# A minibinder against a Bacteroidota response regulator

The surface covered by this binder, on a response regulator from Bacteroidota, was a patch of methionine and phenylalanine side chains bordered by aspartates, with lysine-bearing loops to one side. The 63-residue binder lay across it with two helices. All structures here were computed rather than measured, so every effect on binding should be read as a prediction.

Target sequence: MSKVDKILVYLADDDFDDRELFVDALSELPLSTEILQFSNGIELMDCLFTNKTLPHIIFLDLFMPYMDGFDCLLDIRNFTKFKNIKIVVYSSVFQEREVRQLREDGANGYIQKPNSYIVLKNLIYKAIHSLSSQPNESSHFEILI

Starting binder: LSERMRNFVALVYREVWERIKGKSRRRRREVMKGVFAILNAAMALPEEDVDFDGTRARSLALA

Backbone model:
């Protein structure tokens, strides 16, 4: 018997082309998902607070207007209602110091935006698949490159 | 949480953020730390004990 519930995914990224590419990649994976997209941190936070269901995983871009991903991560982790949401940072820039700080701030993973669509599909799959194999505990952190 | 509580929390959060969005990251973190302490406490209360009329919401947003 299939026990697969839809995996609720949030994607916060101000770049329309990056969001479109992500959605296309996700749609081609053998996963039952539902996705909501946000173009900035304020839209993301508003939905998190108002929606009666919470996402299983958030893919969070760091550099967004109005409210960036650094602020979002910290605010999400300060709210006890959101403690079990997996947060994967999804950024075009990799710097070890920033990744270490993101881990300390409560991110569960980091994806550097790849140049290859096939790599993107693989990285998204790995991030979502780990939900079923590893409980979403705040102390766990994966770098997905 | 009820829809009323969710909308209350969202309102307070948005109003505070609008006030502090031009401040340094250090200042924003300082303010939000206090705001989340208040919001987390409010969400632990029974709904009948929460004042939704906007007087408390305005006070929290101005903090």
């Amino acid at each position: 018997m299939s026990k697969v519930d839809k995996i609720l995914v949030y994607l916060a990224d101000d770049d329309f082309d990056d969001r479109e590419l992500f959605v296309d990649a996700l749609s081609e994976l053998p996963l039952s998902t539902e996705i909501l997209q946000f173009s900035n941190g304020i839209e993301l936070m508003d939905c998190l607070f108002t929606n009666k269901t919470l996402p299983h995983i958030i893919f969070l871009d760091l550099f967004m207007p109005y409210m960036d991903g650094f602020d979002c991560l910290l605010d999400i982790r300060n709210f006890t209602k959101f403690k079990n949401i997996k947060i994967v940072v999804y950024s075009s820039v990799f710097q070890e110091r920033e990744v270490r700080q993101l881990r300390e701030d409560g991110a569960n993973g980091y994806i550097q935006k790849p140049n290859s669509y096939i790599v993107l599909k693989n990285l998204i799959y790995k991030a979502i698949h780990s939900l079923s194999s590893q409980p979403n505990e705040s102390s766990h952190f994966e770098i997905l490159i | 949480l009820s829809e009323r509580m969710r909308n209350f929390v969202a309102l307070v959060y948005r109003e505070v953020w609008e006030r502090i969005k031009g401040k340094s990251r250090r200042r924003r973190r300082e303010v939000m730390k206090g705001v989340f302490a208040i919001l987390n406490a409010a969400m632990a209360l029974p709904e009948e004990d929460v004042d939704f009329d906007g007087t408390r919401a305005r006070s929290l947003a101005l903090a």

In the starting model, the binder's first helix set V9, Y13 and W17 against a hydrophobic stretch formed by target I42, M45, F49 and M67. Its second helix offered R25, R28 and R29 to target D68, D71 and D75, then gathered F36, L39, N40 and M43 around target F79. Each step made one change to the template, meaning the best design so far.

1. R28I greatly weakened predicted binding. Binder R28, on the second helix, had formed a salt bridge with target D71, whereas isoleucine found no lasting partner. Binder N40 also lost its hydrogen bond to the backbone of target T80. The likely cost was the removal of a positive charge from an acidic part of the surface.

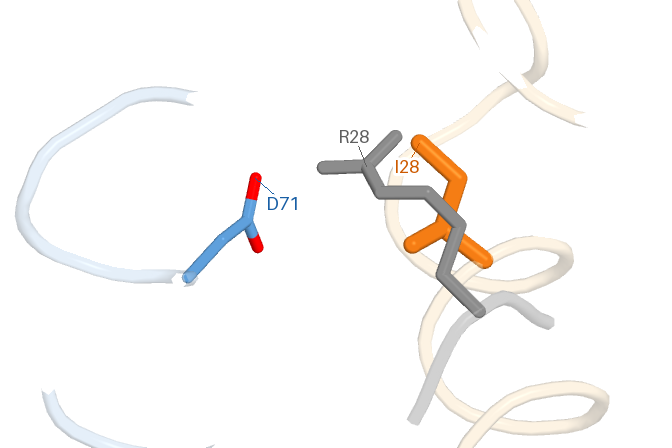
R28I beside target D71, with the old side chain in gray, the new one in orange and the target residue in blue. In every panel, a dashed line is a polar contact in that particular model; the description keeps to bonds found in a majority of the models.

2. R6H was evaluated for its effect on binding, and the prediction was unfavorable. Binder R6, on the first helix, had hydrogen-bonded to the backbone of target T50 and lain along T50, N51 and K52. Histidine bonded to target K81 instead, while binder L1 lost its contact with that lysine. Other contacts came and went, and none clearly explained the decline.

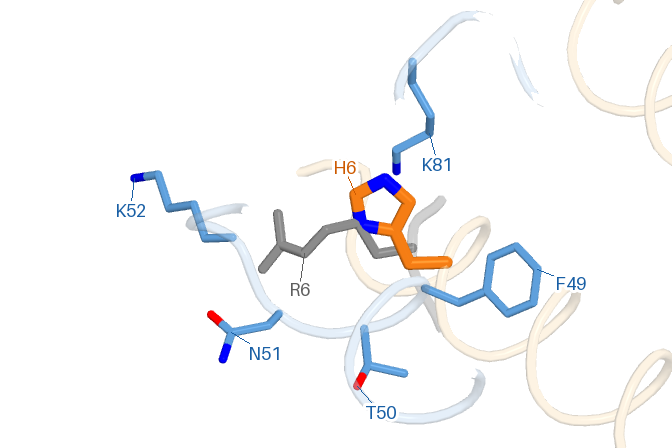
R6H with target F49, T50, N51, K52 and K81.

3. With L1M, the binder was expected to hold the target about as strongly as before. Leucine and methionine both rested against target K81 from the binder's N-terminus, so either hydrophobic side chain appeared to serve. The starting design remained the template.

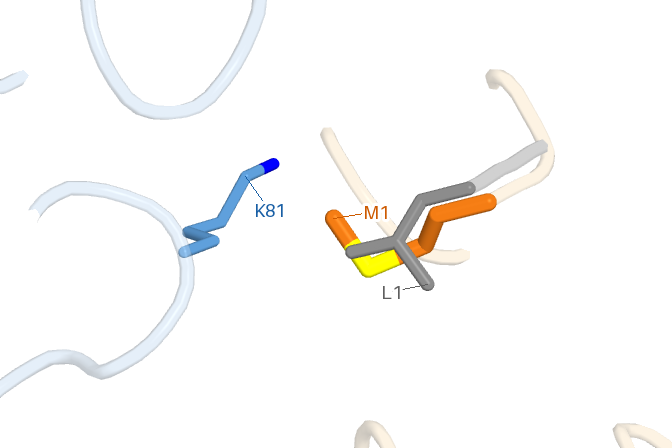
L1M next to target K81.

4. A10S had essentially no effect on predicted binding. Binder A10, on the first helix, had only grazed target D46, F49 and T50. Serine hydrogen-bonded to D46 and leaned on F49. A hydroxyl must give up water to make such a bond, which may be why it brought no net gain.

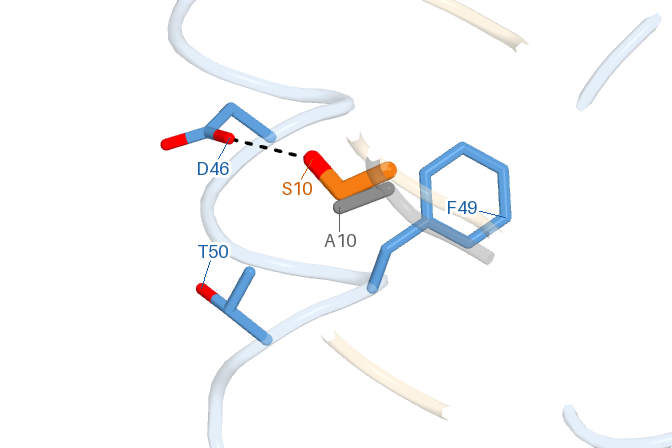
A10S with target D46, F49 and T50.

5. For R14Q, the computed verdict on binding was neutral. Binder R14 had sat at the fringe of the interface, just brushing target I42 and D46, and glutamine settled against I42. The positive charge at this first-helix position was apparently contributing little.

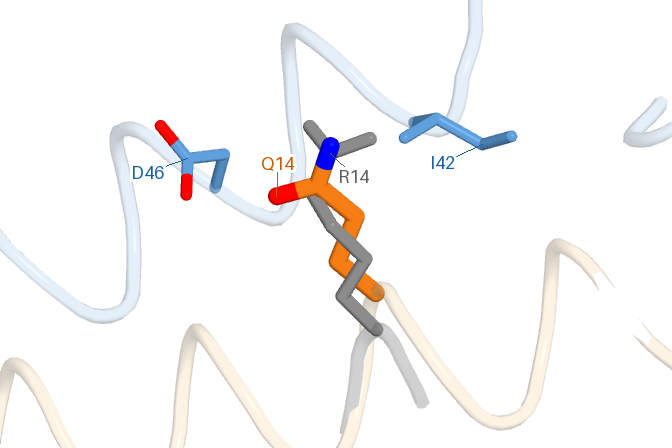
R14Q near target I42 and D46.

6. Changed by R6K, the binder was predicted to bind about as well. Lysine kept the charge but lost the hydrogen bond to the target T50 backbone and only skimmed the residues around it, while binder A10 and R14 gained contact with target F49 and I42, respectively. Binder N40 lost its bond to target T80 here too, as in steps 3 and 4, so that loss was unlikely to explain step 1.

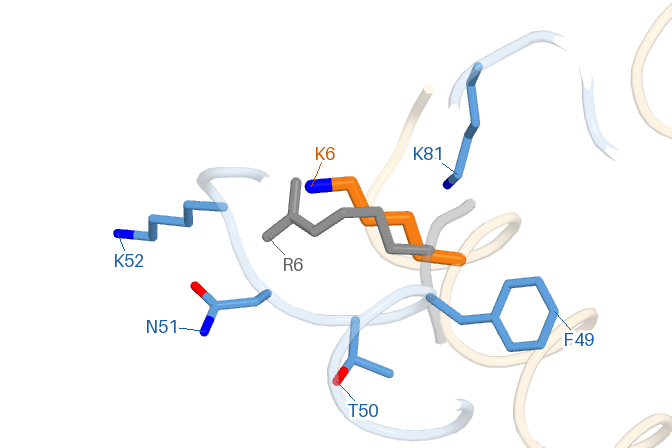
R6K with target F49, T50, N51, K52 and K81.

7. A10D sharply weakened binding in the model. Where alanine had made only glancing contact, aspartate pressed against target D46, F49 and T50, bringing its carboxylate close to that of D46. Since serine had been tolerated, repulsion between like charges was a more plausible cause than polarity alone.

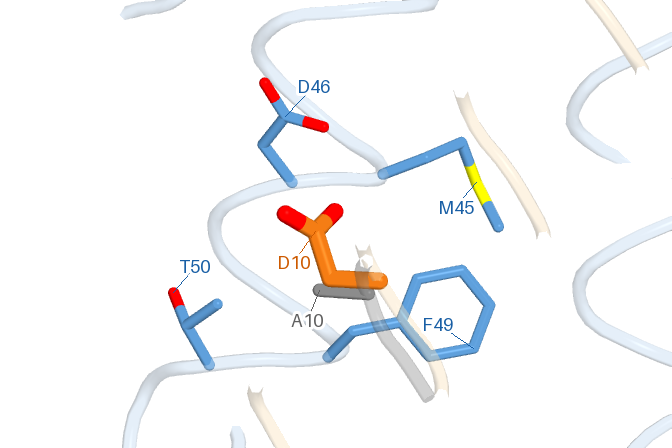
A10D with target M45, D46, F49 and T50.

8. R28F was assessed next, and the predicted effect was strongly unfavorable. The variant could not be placed reliably on the target, so its contacts were unknown. Phenylalanine could not have supplied the salt bridge from binder R28 to target D71, and aromatic bulk seemed no better a substitute than isoleucine.

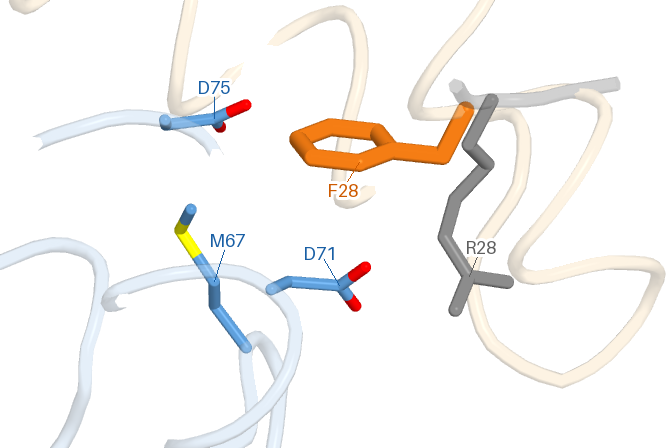
R28F, with the variant laid onto the earlier design's pose, near target M67, D71 and D75.

9. With R14P, the binder was expected to bind less strongly. Proline gave up arginine's faint contact with target I42 and D46, although binder W17 gained a bond to the target Y66 backbone and binder M32 met target D75. Glutamine had shown the charge to be dispensable, so the penalty probably came from putting proline, which lacks a backbone NH, inside the first helix.

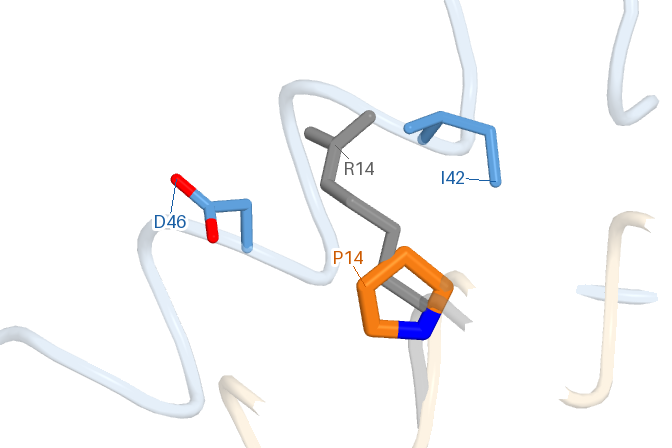
R14P near target I42 and D46.

10. W17N left predicted binding about where it was. The tryptophan on the binder's first helix had covered target I42, M67 and D71, while asparagine scarcely reached M67. Meanwhile, the salt bridge to target D75 passed from binder R29 to R28. The contacts did not explain why losing so large a side chain cost so little. The template was still the starting design.

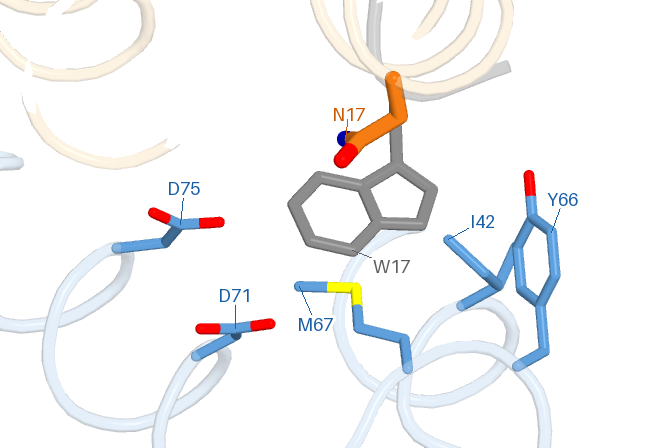
W17N with target I42, Y66, M67, D71 and D75.

11. Y13H was evaluated, and the prediction was strongly favorable. Like tyrosine, histidine on the first helix nestled against target M45, F49 and M67 and hydrogen-bonded to D75, but it no longer pressed against that aspartate. Binder A10 gained contact with target F49, binder W17 bonded to the target Y66 backbone, and binder R29 moved its salt bridge from target D75 to D105. The smaller ring may have let the helices seat more comfortably while preserving the polar contact. This design became the template.

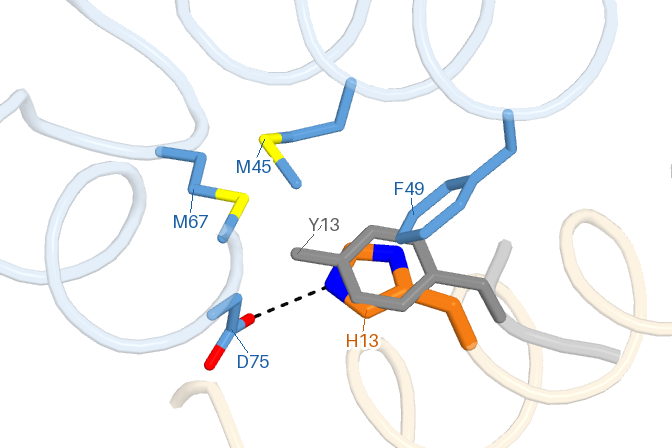
Y13H among target M45, F49, M67 and D75.

12. Carrying E48P, the binder was predicted to bind about as strongly as the new template. Neither residue engaged the target from this binder loop, and the loss of a contact between binder M43 and target K81 had no evident cost. Loops generally accommodate proline more easily than helices do. The change was not kept.

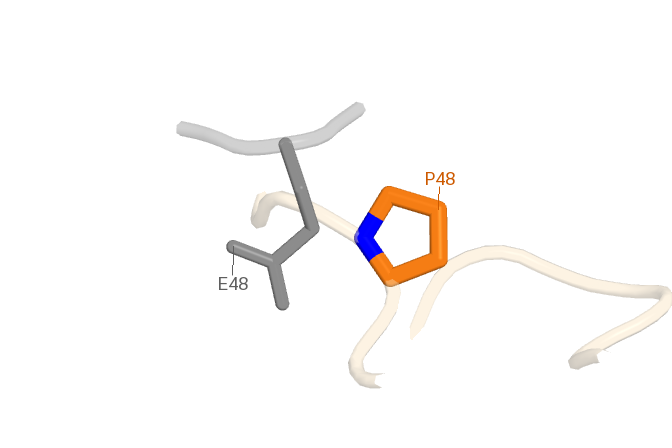
E48P, with the old binder laid onto the new pose and no target residue close enough to draw.

13. R29S made no appreciable difference to modeled binding. Binder R29 had lain against target L74 and paired with D105, whereas serine only just reached L74. This second-helix salt bridge was apparently expendable, perhaps because water could satisfy the charges about as well.

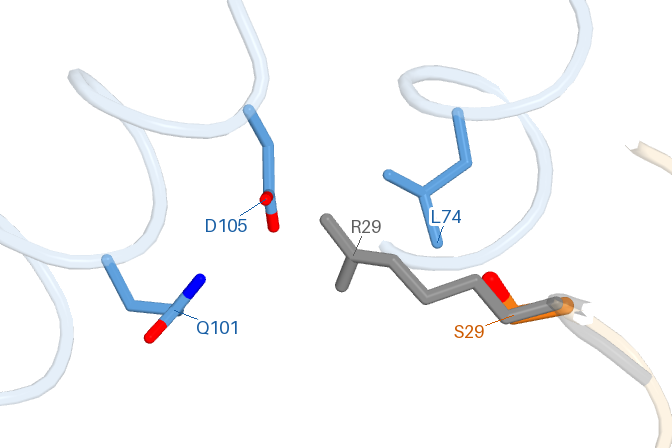
R29S with target L74, Q101 and D105.

14. For R28A, the computed call on binding was unfavorable. Alanine lost the salt bridge to target D71 and made no stable contact in its place, and binder W17 lost its bond to the target Y66 backbone. Small, branched and aromatic replacements had now all fallen behind, which pointed to the missing arginine more than to the shape of any substitute.

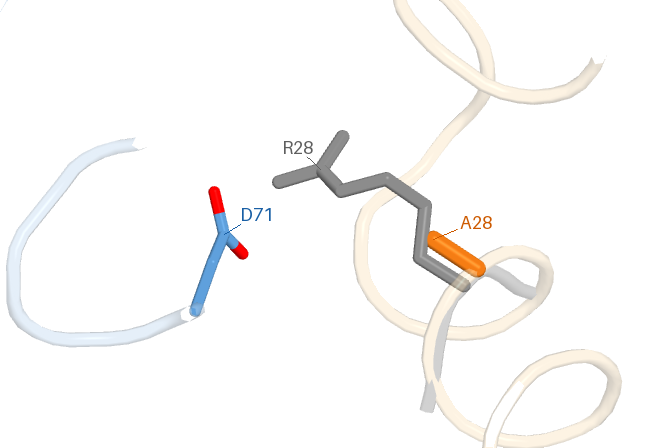
R28A beside target D71.

15. With L11G, the binder was expected to bind more strongly. Neither leucine nor glycine at this first-helix position made lasting contact with the target, and the only difference elsewhere was that binder M43 left target K81. The contacts did not explain the gain, and glycine usually destabilizes a helix. The change joined Y13H in the template.

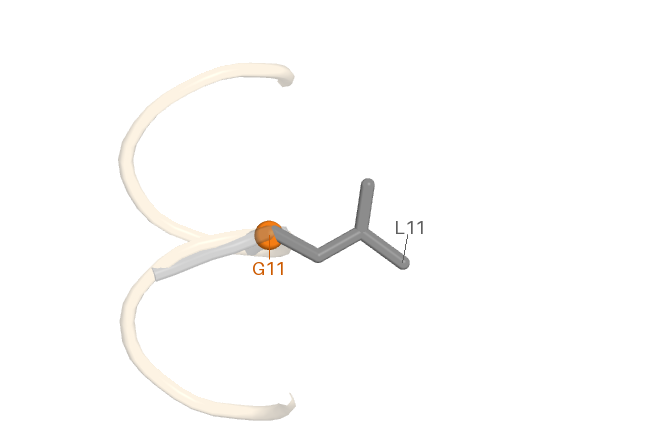
L11G, with no target residue close enough to draw.

16. R6N had no real effect on predicted binding. Asparagine gave up binder R6's contacts with target T50 and K52 and hydrogen-bonded to target K81. Histidine had made a similar switch on the starting template and fared worse, so the switch itself was unlikely to be what had hurt in step 2.

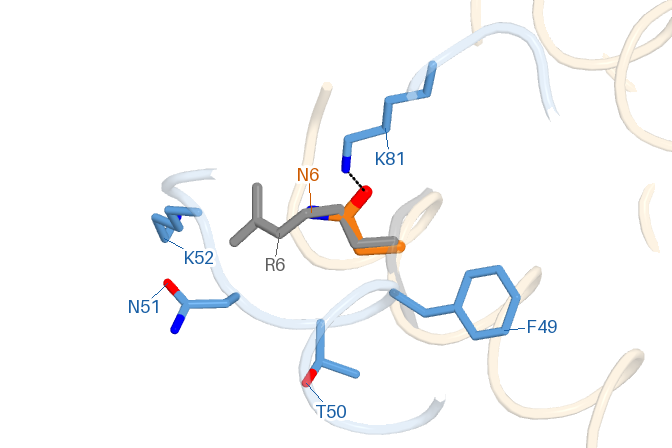
R6N with target F49, T50, N51, K52 and K81.

17. R6D was assessed, and the predicted effect was neutral. Aspartate also left target T50 and K52, forming a salt bridge with target K81 as binder L1 lost contact with it. Even charge reversal was tolerated here, plausibly because this aspartate met a lysine, whereas the one at binder position 10 had met another acid.

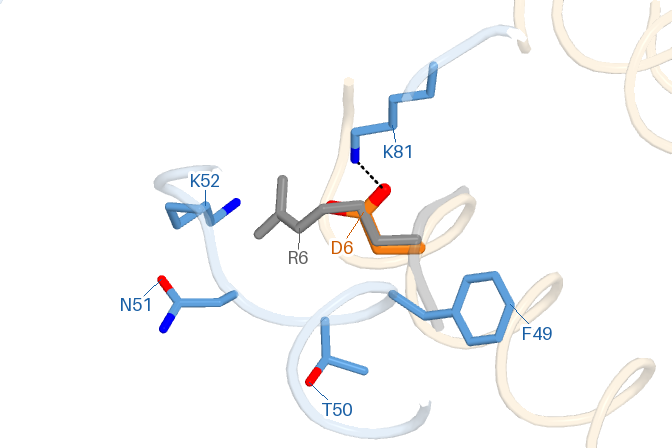
R6D with target F49, T50, N51, K52 and K81.

18. After K33Q, the binder was expected to bind much as before. Lysine and glutamine alike made only marginal contact with target N78 from the second helix, so there seemed little to gain or lose. The template stayed as it was.

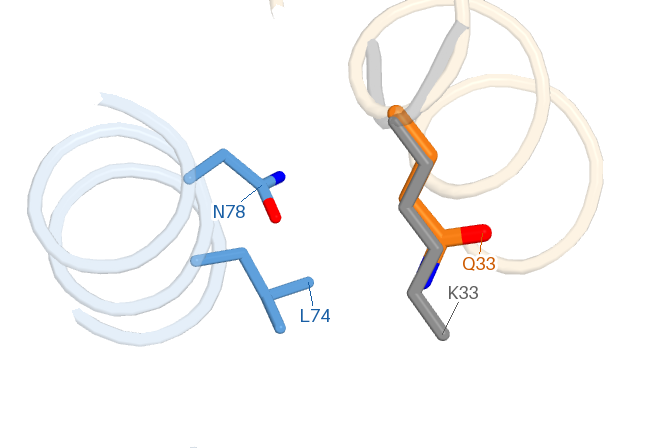
K33Q near target L74 and N78.

The best design overall carried Y13H and L11G, and its predicted binding was far better than that of the starting binder, with a confidently modeled interface.

Final binder: LSERMRNFVAGVHREVWERIKGKSRRRRREVMKGVFAILNAAMALPEEDVDFDGTRARSLALA

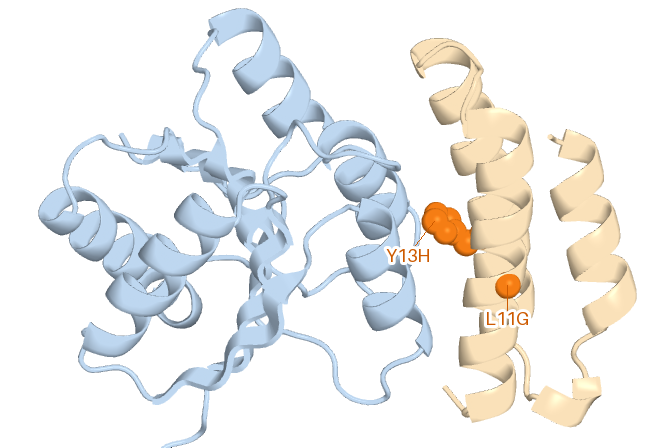
The whole final complex, with the target in pale blue, the binder in pale orange and the changes L11G and Y13H marked by orange spheres.

On the binder's first helix, the predictions favored histidine over tyrosine at position 13, where a compact polar ring could lie against target M45, F49 and M67 while bonding to D75. Binder position 10 accepted a small, uncharged alanine or serine, and glycine was preferred to leucine at position 11 for reasons that remained unclear. On the second helix, they favored keeping arginine at position 28, opposite target D71.

Binder R25 also paired with target D68 and D71, and binder V9, F36, N40 and M43 surrounded target F79, but these positions were never varied, so their importance was inferred from contacts alone. Binder positions 1, 6, 14, 17, 29, 33 and 48 each tolerated at least one substitution. The predictions argued against a nonpolar replacement for binder R28, an aspartate at position 10 beside target D46, a proline within the helix at position 14, and a histidine at position 6.